Q: The target is a dehalogenase-like hydrolase from Leptospira: MSGVLFAFDLMDTLIKDPFHSALYKMLPNESREKFIQGRERNAFIEFEKGQIEEDEFLERFYLPEYRNGGLPDPKKIKDFMFSKIRLIPETVEIVKLLKANGNKIVLASNYSVWYKELQKFTEMQEVFSQFDQLYFSCELGVRKPAEEYFQWIQTDYPGMRYVLIDDNATNVEAAGYIGWDTFQFDPKKPSQLGEFFRDQFPNYL

The starting nanobody, numbered sequentially along its chain, is: QVQLQESGGGLVQAGGSLRLSCAASGNISDLGVMGWYRQAPGKEREFVAAINSSGRTKYADSVKGRFTISRDNAKNTVYLQMNSLKPEDTAVYYCASLPNNYWGQGTQVTVSS

Computed backbone of the complex, before any changes:
Amino acid sequence: MSGVLFAFDLMDTLIKDPFHSALYKMLPNESREKFIQGRERNAFIEFEKGQIEEDEFLERFYLPEYRNGGLPDPKKIKDFMFSKIRLIPETVEIVKLLKANGNKIVLASNYSVWYKELQKFTEMQEVFSQFDQLYFSCELGVRKPAEEYFQWIQTDYPGMRYVLIDDNATNVEAAGYIGWDTFQFDPKKPSQLGEFFRDQFPNYL
Amino acid sequence: QVQLQESGGGLVQAGGSLRLSCAASGNISDLGVMGWYRQAPGKEREFVAAINSSGRTKYADSVKGRFTISRDNAKNTVYLQMNSLKPEDTAVYYCASLPNNYWGQGTQVTVSS
């Protein structure tokens, strides 16, 4: 065993999810329920796997029965999501400290080709530059929690101790099942990440 | 459980080509990332190539541009096309199913100069 690989999730780990932090503020409470119920989950997953193009995803954004009933235009939702990027400073600081100390770190994200929209922001360019590799599900054709997502990363970094930092319980559980160490990040309690590193990895920051 | 059987190894002159096959049988629903590894005498096993279930591939730097991994899901078979072979490619080549650490018995490739 020749070292440690730290893998970081993107949404609600490095940056705040704009659907929760911004979209809910724009919708009346009644519309929020309809928005959640009306989204087409298969289109979202296909887009995250790079299986459909943006135009098809936007057309299929809502289930058919919700497409003409008072919910926001998917194109406007996209624009809103990228109007402002909100970093989670505690996570970004840890990533920078790990990089400065010579550690191997990768990004492990379920995300669509819209990561290219994120790359247009200087602060995201800086964040992405900290990582040795970026593993977007749209580029791999597979997504977390599939075991092969994590195993693909292992083929680039064989024989290491792998650590996943991810807010999603299902992803954390899947990585743990195949022998990764894990930390379930809580974006509402971001200081817990520093505590985790001080307790479990005291010499790595 | 999965069984992996390599074939296609042999003796070849430098600059030549070989195609290795890896047939999988058993509970093949466990196949995800498939790979080729090699081990020369007295050396540790090293990575050669991998392919995931969506067809994305990767290669060790030493074989990029010369080797091609592919899979035929209908036949549950993974291939390694090896072109422009060099004496340093001489090794036992192993097929692996990486999620569950299944390995074939290996097939010898010998490249003479």
């Amino acid at each position: 065993m020749s070292g440690v690989l730290f893998a970081f999730d993107l949404m609600d780990t490095l940056i705040k999810d704009p659907f929760h932090s911004a979209l809910y503020k724009m919708l009346p409470n009644e519309s929020r329920e309809k928005f959640i119920q009306g989204r087409e989950r298969n289109a979202f997953i296909e887009f995250e796997k790079g299986q459909i193009e943006e135009d098809e995803f936007l057309e299929r954004f809502y289930l058919p029965e919700y497409r003409n009933g008072g919910l926001p235009d998917p194109k406007k939702i996209k624009d809103f999501m990228f109007s402002k990027i909100r970093l989670i400073p505690e996570t970004v600081e840890i990533v920078k400290l790990l990089k400065a100390n010579g550690n191997k770190i990768v990004l492990a994200s379920n995300y669509s080709v819209w990561y290219k929209e994120l790359q247009k922001f200087t602060e995201m360019q800086e964040v992405f530059s900290q990582f040795d590799q970026l593993y977007f599900s749209c580029e791999l054709g597979v997504r977390k929690p599939a075991e092969e997502y994590f195993q693909w990363i292992q083929t680039d970094y064989p024989g290491m101790r792998y650590v996943l930092i991810d807010d999603n319980a299902t992803n954390v559980e899947a990585a743990g099942y195949i022998g990764w160490d894990t930390f379930q990040f809580d974006p509402k309690k971001p200081s817990q990440l520093g505590e985790f590193f001080r307790d479990q990895f005291p010499n790595y920051l | 459980q999965v069984q992996l059987q390599e074939s296609g190894g042999g003796l070849v002159q430098a600059g030549g080509s070989l195609r290795l096959s890896c047939a999988a049988s058993g509970n093949i629903s466990d196949l995800g990332v498939m790979g080729w590894y090699r081990q020369a005498p007295g050396k540790e096993r090293e990575f050669v190539a991998a392919i995931n279930s969506s067809g994305r591939t990767k290669y060790a730097d030493s074989v990029k541009g010369r080797f091609t991994i592919s899979r035929d899901n209908a036949k549950n078979t993974v291939y390694l096309q090896m072109n422009s072979l060099k004496p340093e490619d001489t090794a036992v080549y192993y097929c692996a199913s990486l999620p569950n650490n299944y390995w074939g018995q290996g097939t010898q490739v010998t490249v003479s100069s």

A: All structures and binding effects here come from a computer model, not from measurement.

Q: Does L98F, in the binder's CDR3, give better affinity than the starting design has?

A: Yes, far better predicted affinity. Leucine only grazes target Q151 and T155, whereas phenylalanine packs against both and reaches Q154 and P158. Its broad ring probably covers a surface that leucine cannot span. Binder V33 also gains contacts with Q151 and T155, although CDR2 loses hydrogen bonds to target L140 and E148. This becomes the reference, the design on which further changes are made.

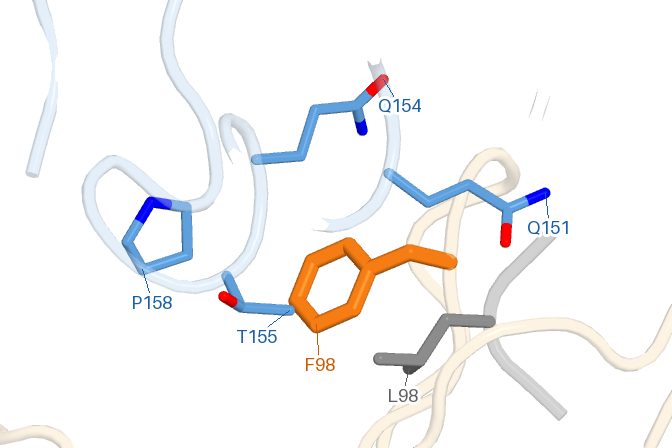
L98F beside target Q151, Q154, T155 and P158, with the old side chain gray, the new one orange and the target's residues blue. Each close-up shows one of several predicted models, with close polar atoms joined by dashes; a bond that most other predictions lack is treated as absent in the text.

Q: True or false: relative to the reference, V33T/A50N would favor binding.

A: False; it is predicted to disfavor binding greatly. In the reference, V33 in CDR1 and A50 in CDR2 both rest against target W152 and T155. The variant has no reliable placement. Polar groups may suit this snug patch poorly, but neither change can be blamed individually.

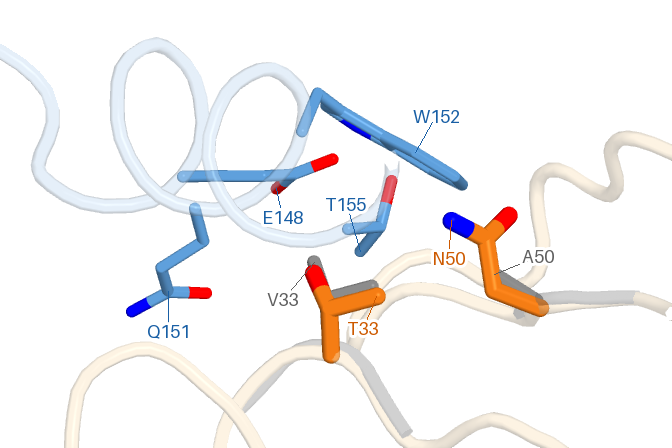
V33T/A50N laid onto the reference pose, near target E148, Q151, W152 and T155.

Q: Can the I51L/F98V variant out-bind the reference?

A: No, it falls far short in the prediction. Position 51 in CDR2 hardly meets target W152 with either side chain. Valine at 98 only brushes Q151 and T155, and the binder's framework residue Y37 loses its hydrogen bond to the T155 backbone. Losing the ring is the likelier cause, though I51L may contribute.

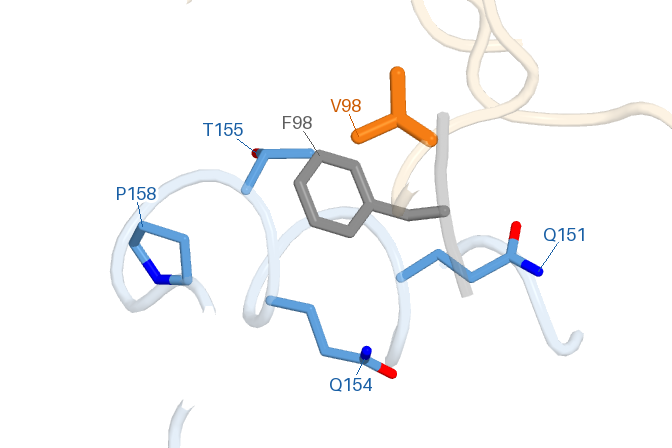
F98V beside target Q151, Q154, T155 and P158.

Q: Does T57I/K58Q, in CDR2, improve on the reference's affinity?

A: No, predicted affinity is much poorer. T57 has little contact with the target, but K58 lies against W152, hydrogen-bonds to T155 and forms a salt bridge with D156. Neutral glutamine cannot form that bridge, which may explain why the model finds no convincing pose, although both changes are in play.

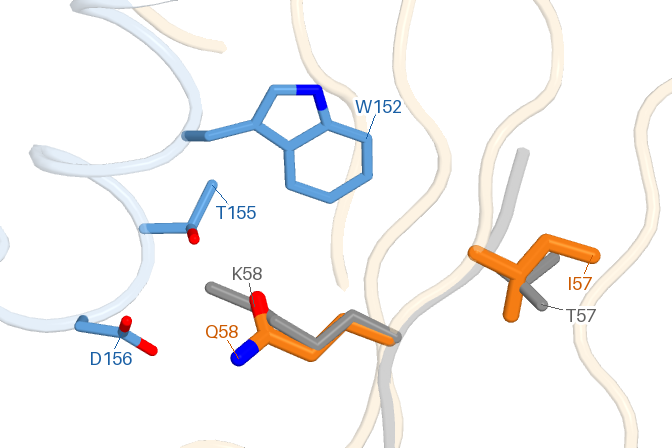
T57I/K58Q laid onto the reference pose, near target W152, T155 and D156.

Q: True or false: V33D would favor binding over the reference.

A: False; modelled binding is far weaker. Valine packs against target Q151, W152 and T155, while the aspartate variant yields no dependable pose. Burying a charge beside tryptophan is probably costly, and nearby target E148 may repel it.

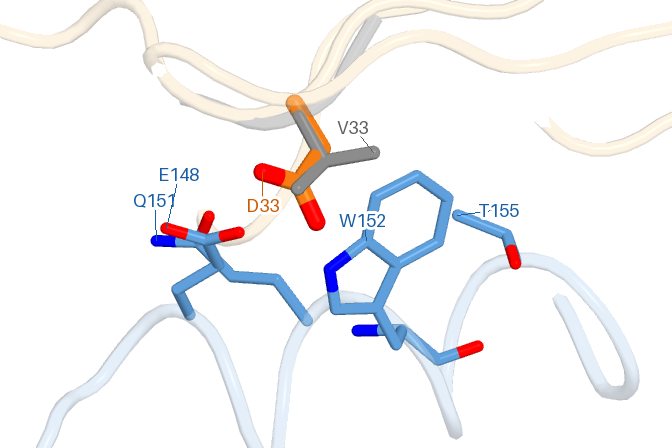
V33D laid onto the reference pose, near target E148, Q151, W152 and T155.

Q: Can A50H out-bind the reference?

A: No, it is expected to fall well short. Alanine's methyl group sits against target W152 and T155, and with histidine the binder cannot be placed with confidence. There is probably too little room for a polar ring.

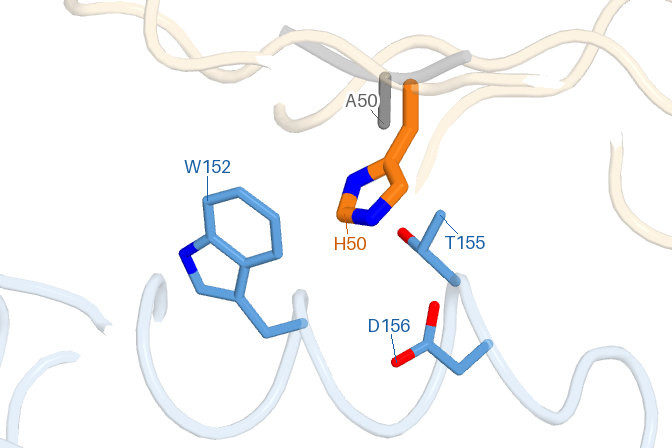
A50H near target W152, T155 and D156.

Q: Does N52I/F98N give better affinity than the reference has?

A: No, poorer predicted affinity. Isoleucine at 52 in CDR2 gives up a hydrogen bond to target E148 but adds packing on L140 and V142. Asparagine at 98 hydrogen-bonds to target Q151 but no longer packs on Q154, T155 or P158. The new contacts apparently do not repay the losses.

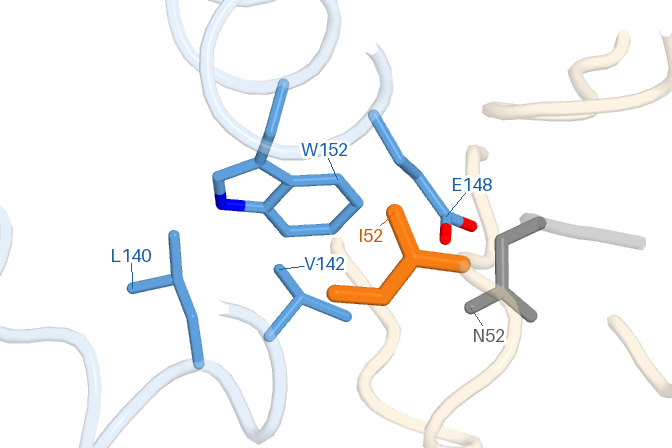
N52I beside target L140, V142, E148 and W152.

Q: True or false: K58N would favor binding relative to the reference.

A: False; it would strongly disfavor predicted binding, and no trustworthy pose emerges. Asparagine can form hydrogen bonds, but it lacks both lysine's reach along target W152 and its charge for D156.

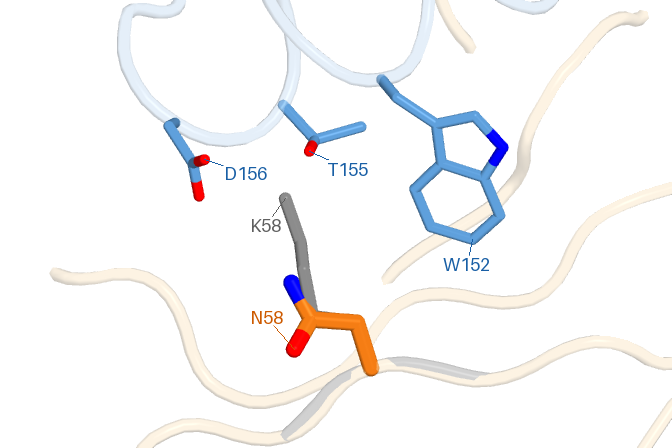
K58N laid onto the reference pose, near target W152, T155 and D156.

Q: Can K58L out-bind the reference?

A: No, it falls far behind in the model, with its placement uncertain. Leucine could in principle pack on target W152, but it offers nothing polar to T155 or D156. Hydrophobic contact alone seems insufficient here.

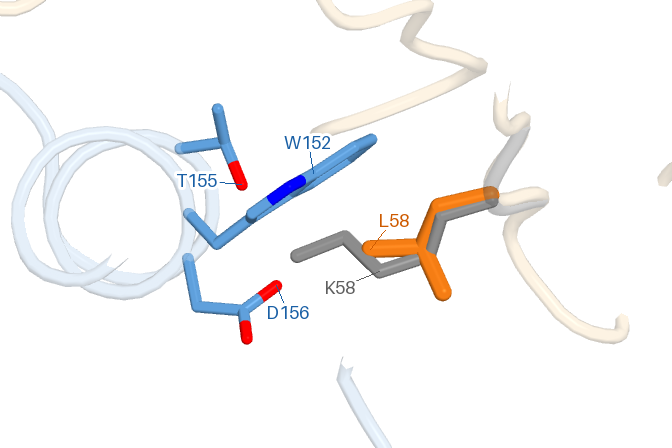
K58L laid onto the reference pose, near target W152, T155 and D156.

Q: Does K58S raise affinity above the reference's?

A: No, computed affinity is much poorer, again without a reliable pose. Serine is probably too short to replace lysine's contacts with target W152, T155 and D156. Every neutral residue tried here has fared badly, suggesting that the salt bridge anchors the binder.

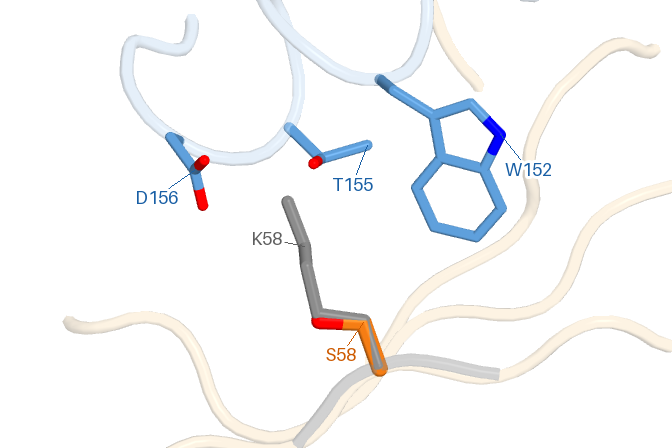
K58S laid onto the reference pose, near target W152, T155 and D156.

Q: True or false: F98N by itself would favor binding over the reference.

A: False; it is predicted to disfavor binding. Asparagine keeps only the packing on target Q151. The binder shifts, gaining CDR2 hydrogen bonds to L140 and E148 while V33 and Y37 lose their hold on T155. This change alone could therefore account for the decline with N52I/F98N.

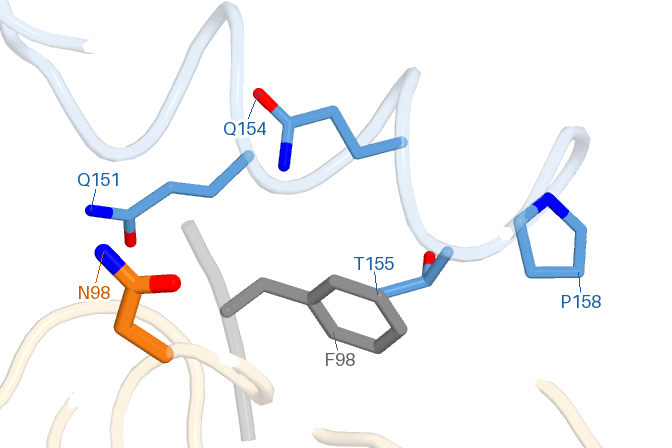
F98N beside target Q151, Q154, T155 and P158.

Q: Can the CDR3 variant F98T/P99R out-bind the reference?

A: No, its predicted binding is far weaker. Threonine retains packing only on target Q151. Proline packs on Q151 and I178 and hydrogen-bonds through its backbone to Q154; arginine trades all that for a salt bridge with target E147. The bridge seemingly cannot offset the combined loss.

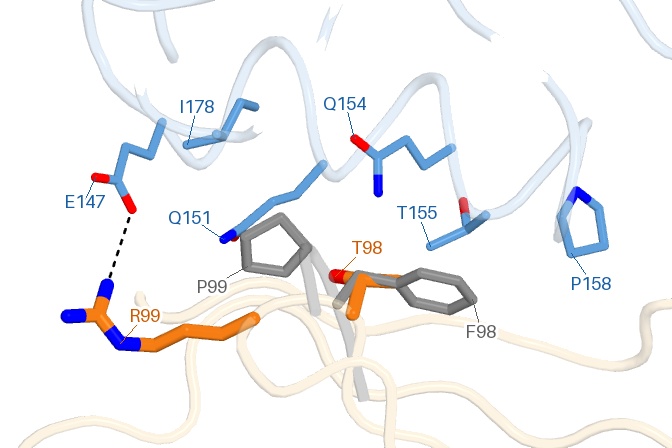
F98T/P99R near target E147, Q151, Q154, T155, P158 and I178.

Q: Does R56Y/F98L give better affinity than the reference has?

A: No, far poorer modelled affinity. Tyrosine at 56 in CDR2 lies against target E139, L140 and G141, but loses arginine's hydrogen bonds to the E139 and L140 backbone and its packing on W152. Leucine at 98 again only skims Q151 and T155. Undoing L98F could explain the drop, so tyrosine's own effect is unclear.

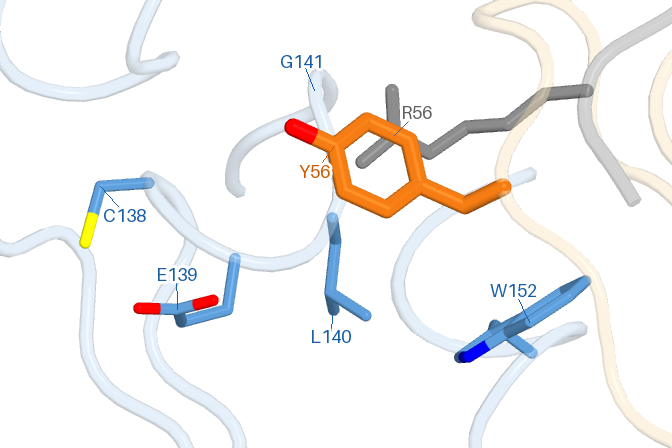
R56Y beside target C138, E139, L140, G141 and W152.

Q: True or false: R56W/N101S would favor binding relative to the reference.

A: False; predicted binding is essentially unaffected. Tryptophan packs on target L140 and G141 in place of arginine's contacts, while binder S53 gains hydrogen bonds to E148. Position 101 in CDR3 is peripheral with either residue. Arginine thus seems dispensable at 56, although the changes could offset each other. The reference stays.

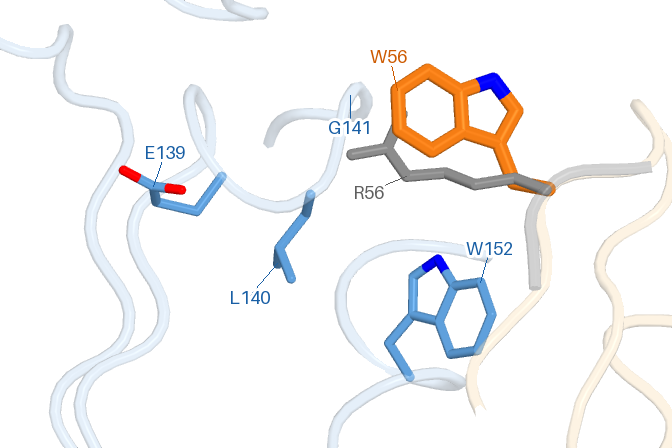
R56W beside target E139, L140, G141 and W152.

Q: Can N52S/K58R out-bind the reference?

A: Yes, in the prediction it can. Serine keeps asparagine's hydrogen bond to target E148 and its packing on E148 and W152. Arginine keeps the W152 packing and D156 salt bridge, though not the hydrogen bond to T155. Nearby, binder S54 gains a hydrogen bond to E148, and R56 gains contacts with target G141. CDR2 may settle more comfortably, but the credit cannot be divided. Both changes enter the reference.

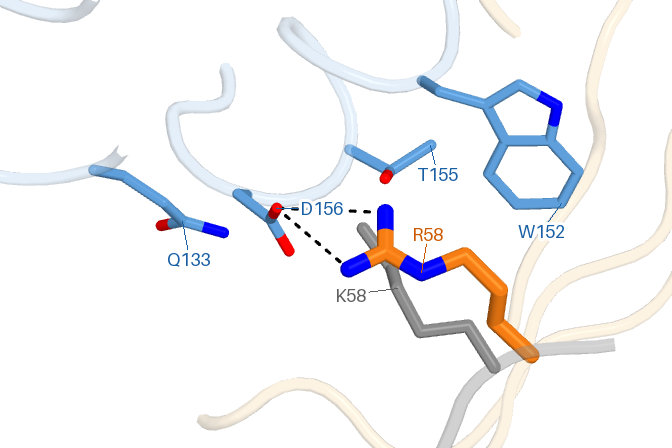
K58R beside target Q133, W152, T155 and D156.

Q: Does G32S/S52N give better affinity than this new reference has?

A: No, poorer predicted affinity. Position 32 in CDR1 only grazes target Q151 either way, and asparagine at 52 makes the same contacts as serine, so direct contacts explain little. Binder S54 loses its hydrogen bond to E148, and V33 its packing on T155. That hints at a benefit from serine at 52, but losing the flexible glycine could also matter.

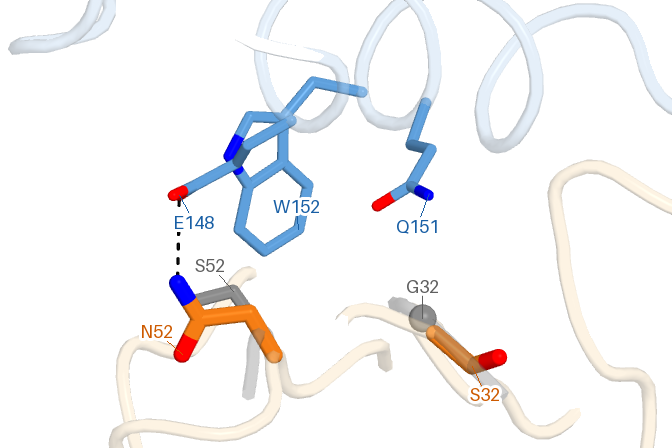
G32S/S52N near target E148, Q151, W152.

Q: True or false: V33A would favor binding over the reference.

A: False; it is predicted to disfavor binding greatly. Alanine keeps the backbone hydrogen bond and packing with target Q151 but no longer reaches W152 or T155. Together with V33D, this suggests that the site needs both valine's bulk and its nonpolar character.

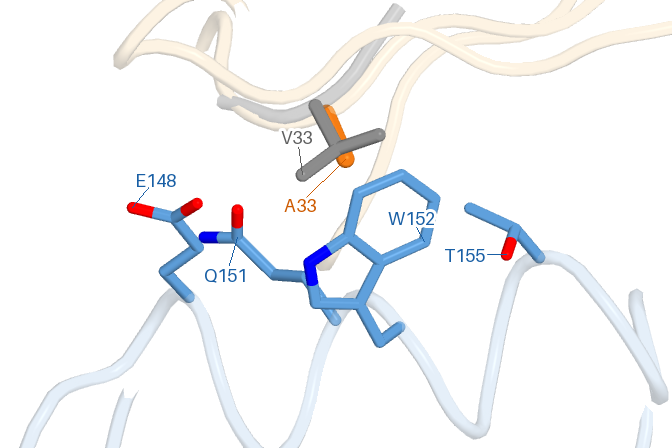
V33A beside target E148, Q151, W152 and T155.

Q: Can R58D out-bind the reference?

A: No, computed binding falls far short, and the pose is unresolved. Arginine lies along target W152 and pairs with D156. Aspartate is shorter and presumably faces D156 with a repelling charge.

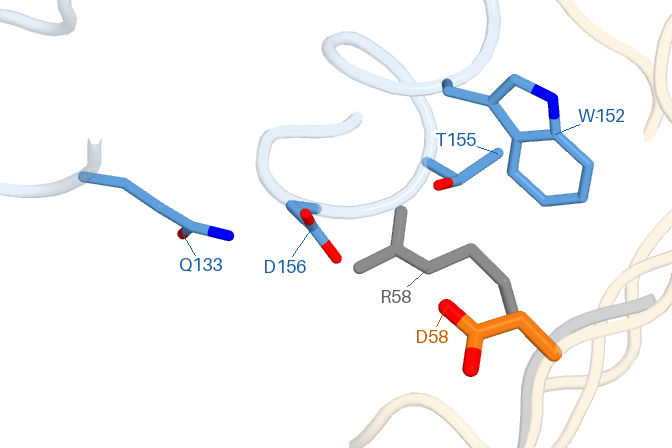
R58D laid onto the reference pose, near target Q133, W152, T155 and D156.

Q: Which design is best overall?

A: The one carrying N52S/K58R/L98F, which has a confidently modelled interface and is predicted to bind far better than the start: QVQLQESGGGLVQAGGSLRLSCAASGNISDLGVMGWYRQAPGKEREFVAAISSSGRTRYADSVKGRFTISRDNAKNTVYLQMNSLKPEDTAVYYCASFPNNYWGQGTQVTVSS

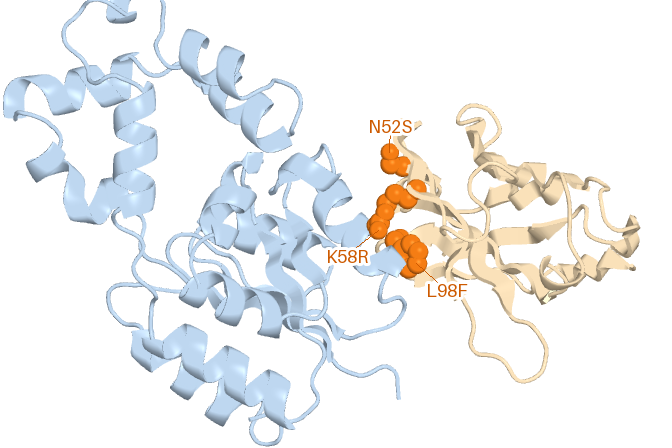
The final complex, with the target pale blue, the binder pale orange and side chains that differ from the start as orange spheres.

Q: What does this target want from a binder?

A: The predictions favor close coverage of the target helix bearing E148, Q151, W152, Q154, T155 and D156. On the binder, they favor phenylalanine at 98 to span from Q151 to P158, valine at 33 against W152 and T155, and a small alanine at 50. Position 58 calls for a long, positive side chain, lysine or arginine, to lie along W152 and pair with D156.

Around this core, the best design uses serines at 52 and 54 to hydrogen-bond to target E148, and P99 to pack on Q151 and I178, though none is tested alone. Positions 56 and 101 appear more tolerant.

The predictions argue against smaller, nonaromatic residues at 98, shrinking or charging 33, crowding 50, and neutral or acidic residues at 58. Extra hydrogen bonds elsewhere do not appear to make up for lost packing in this core.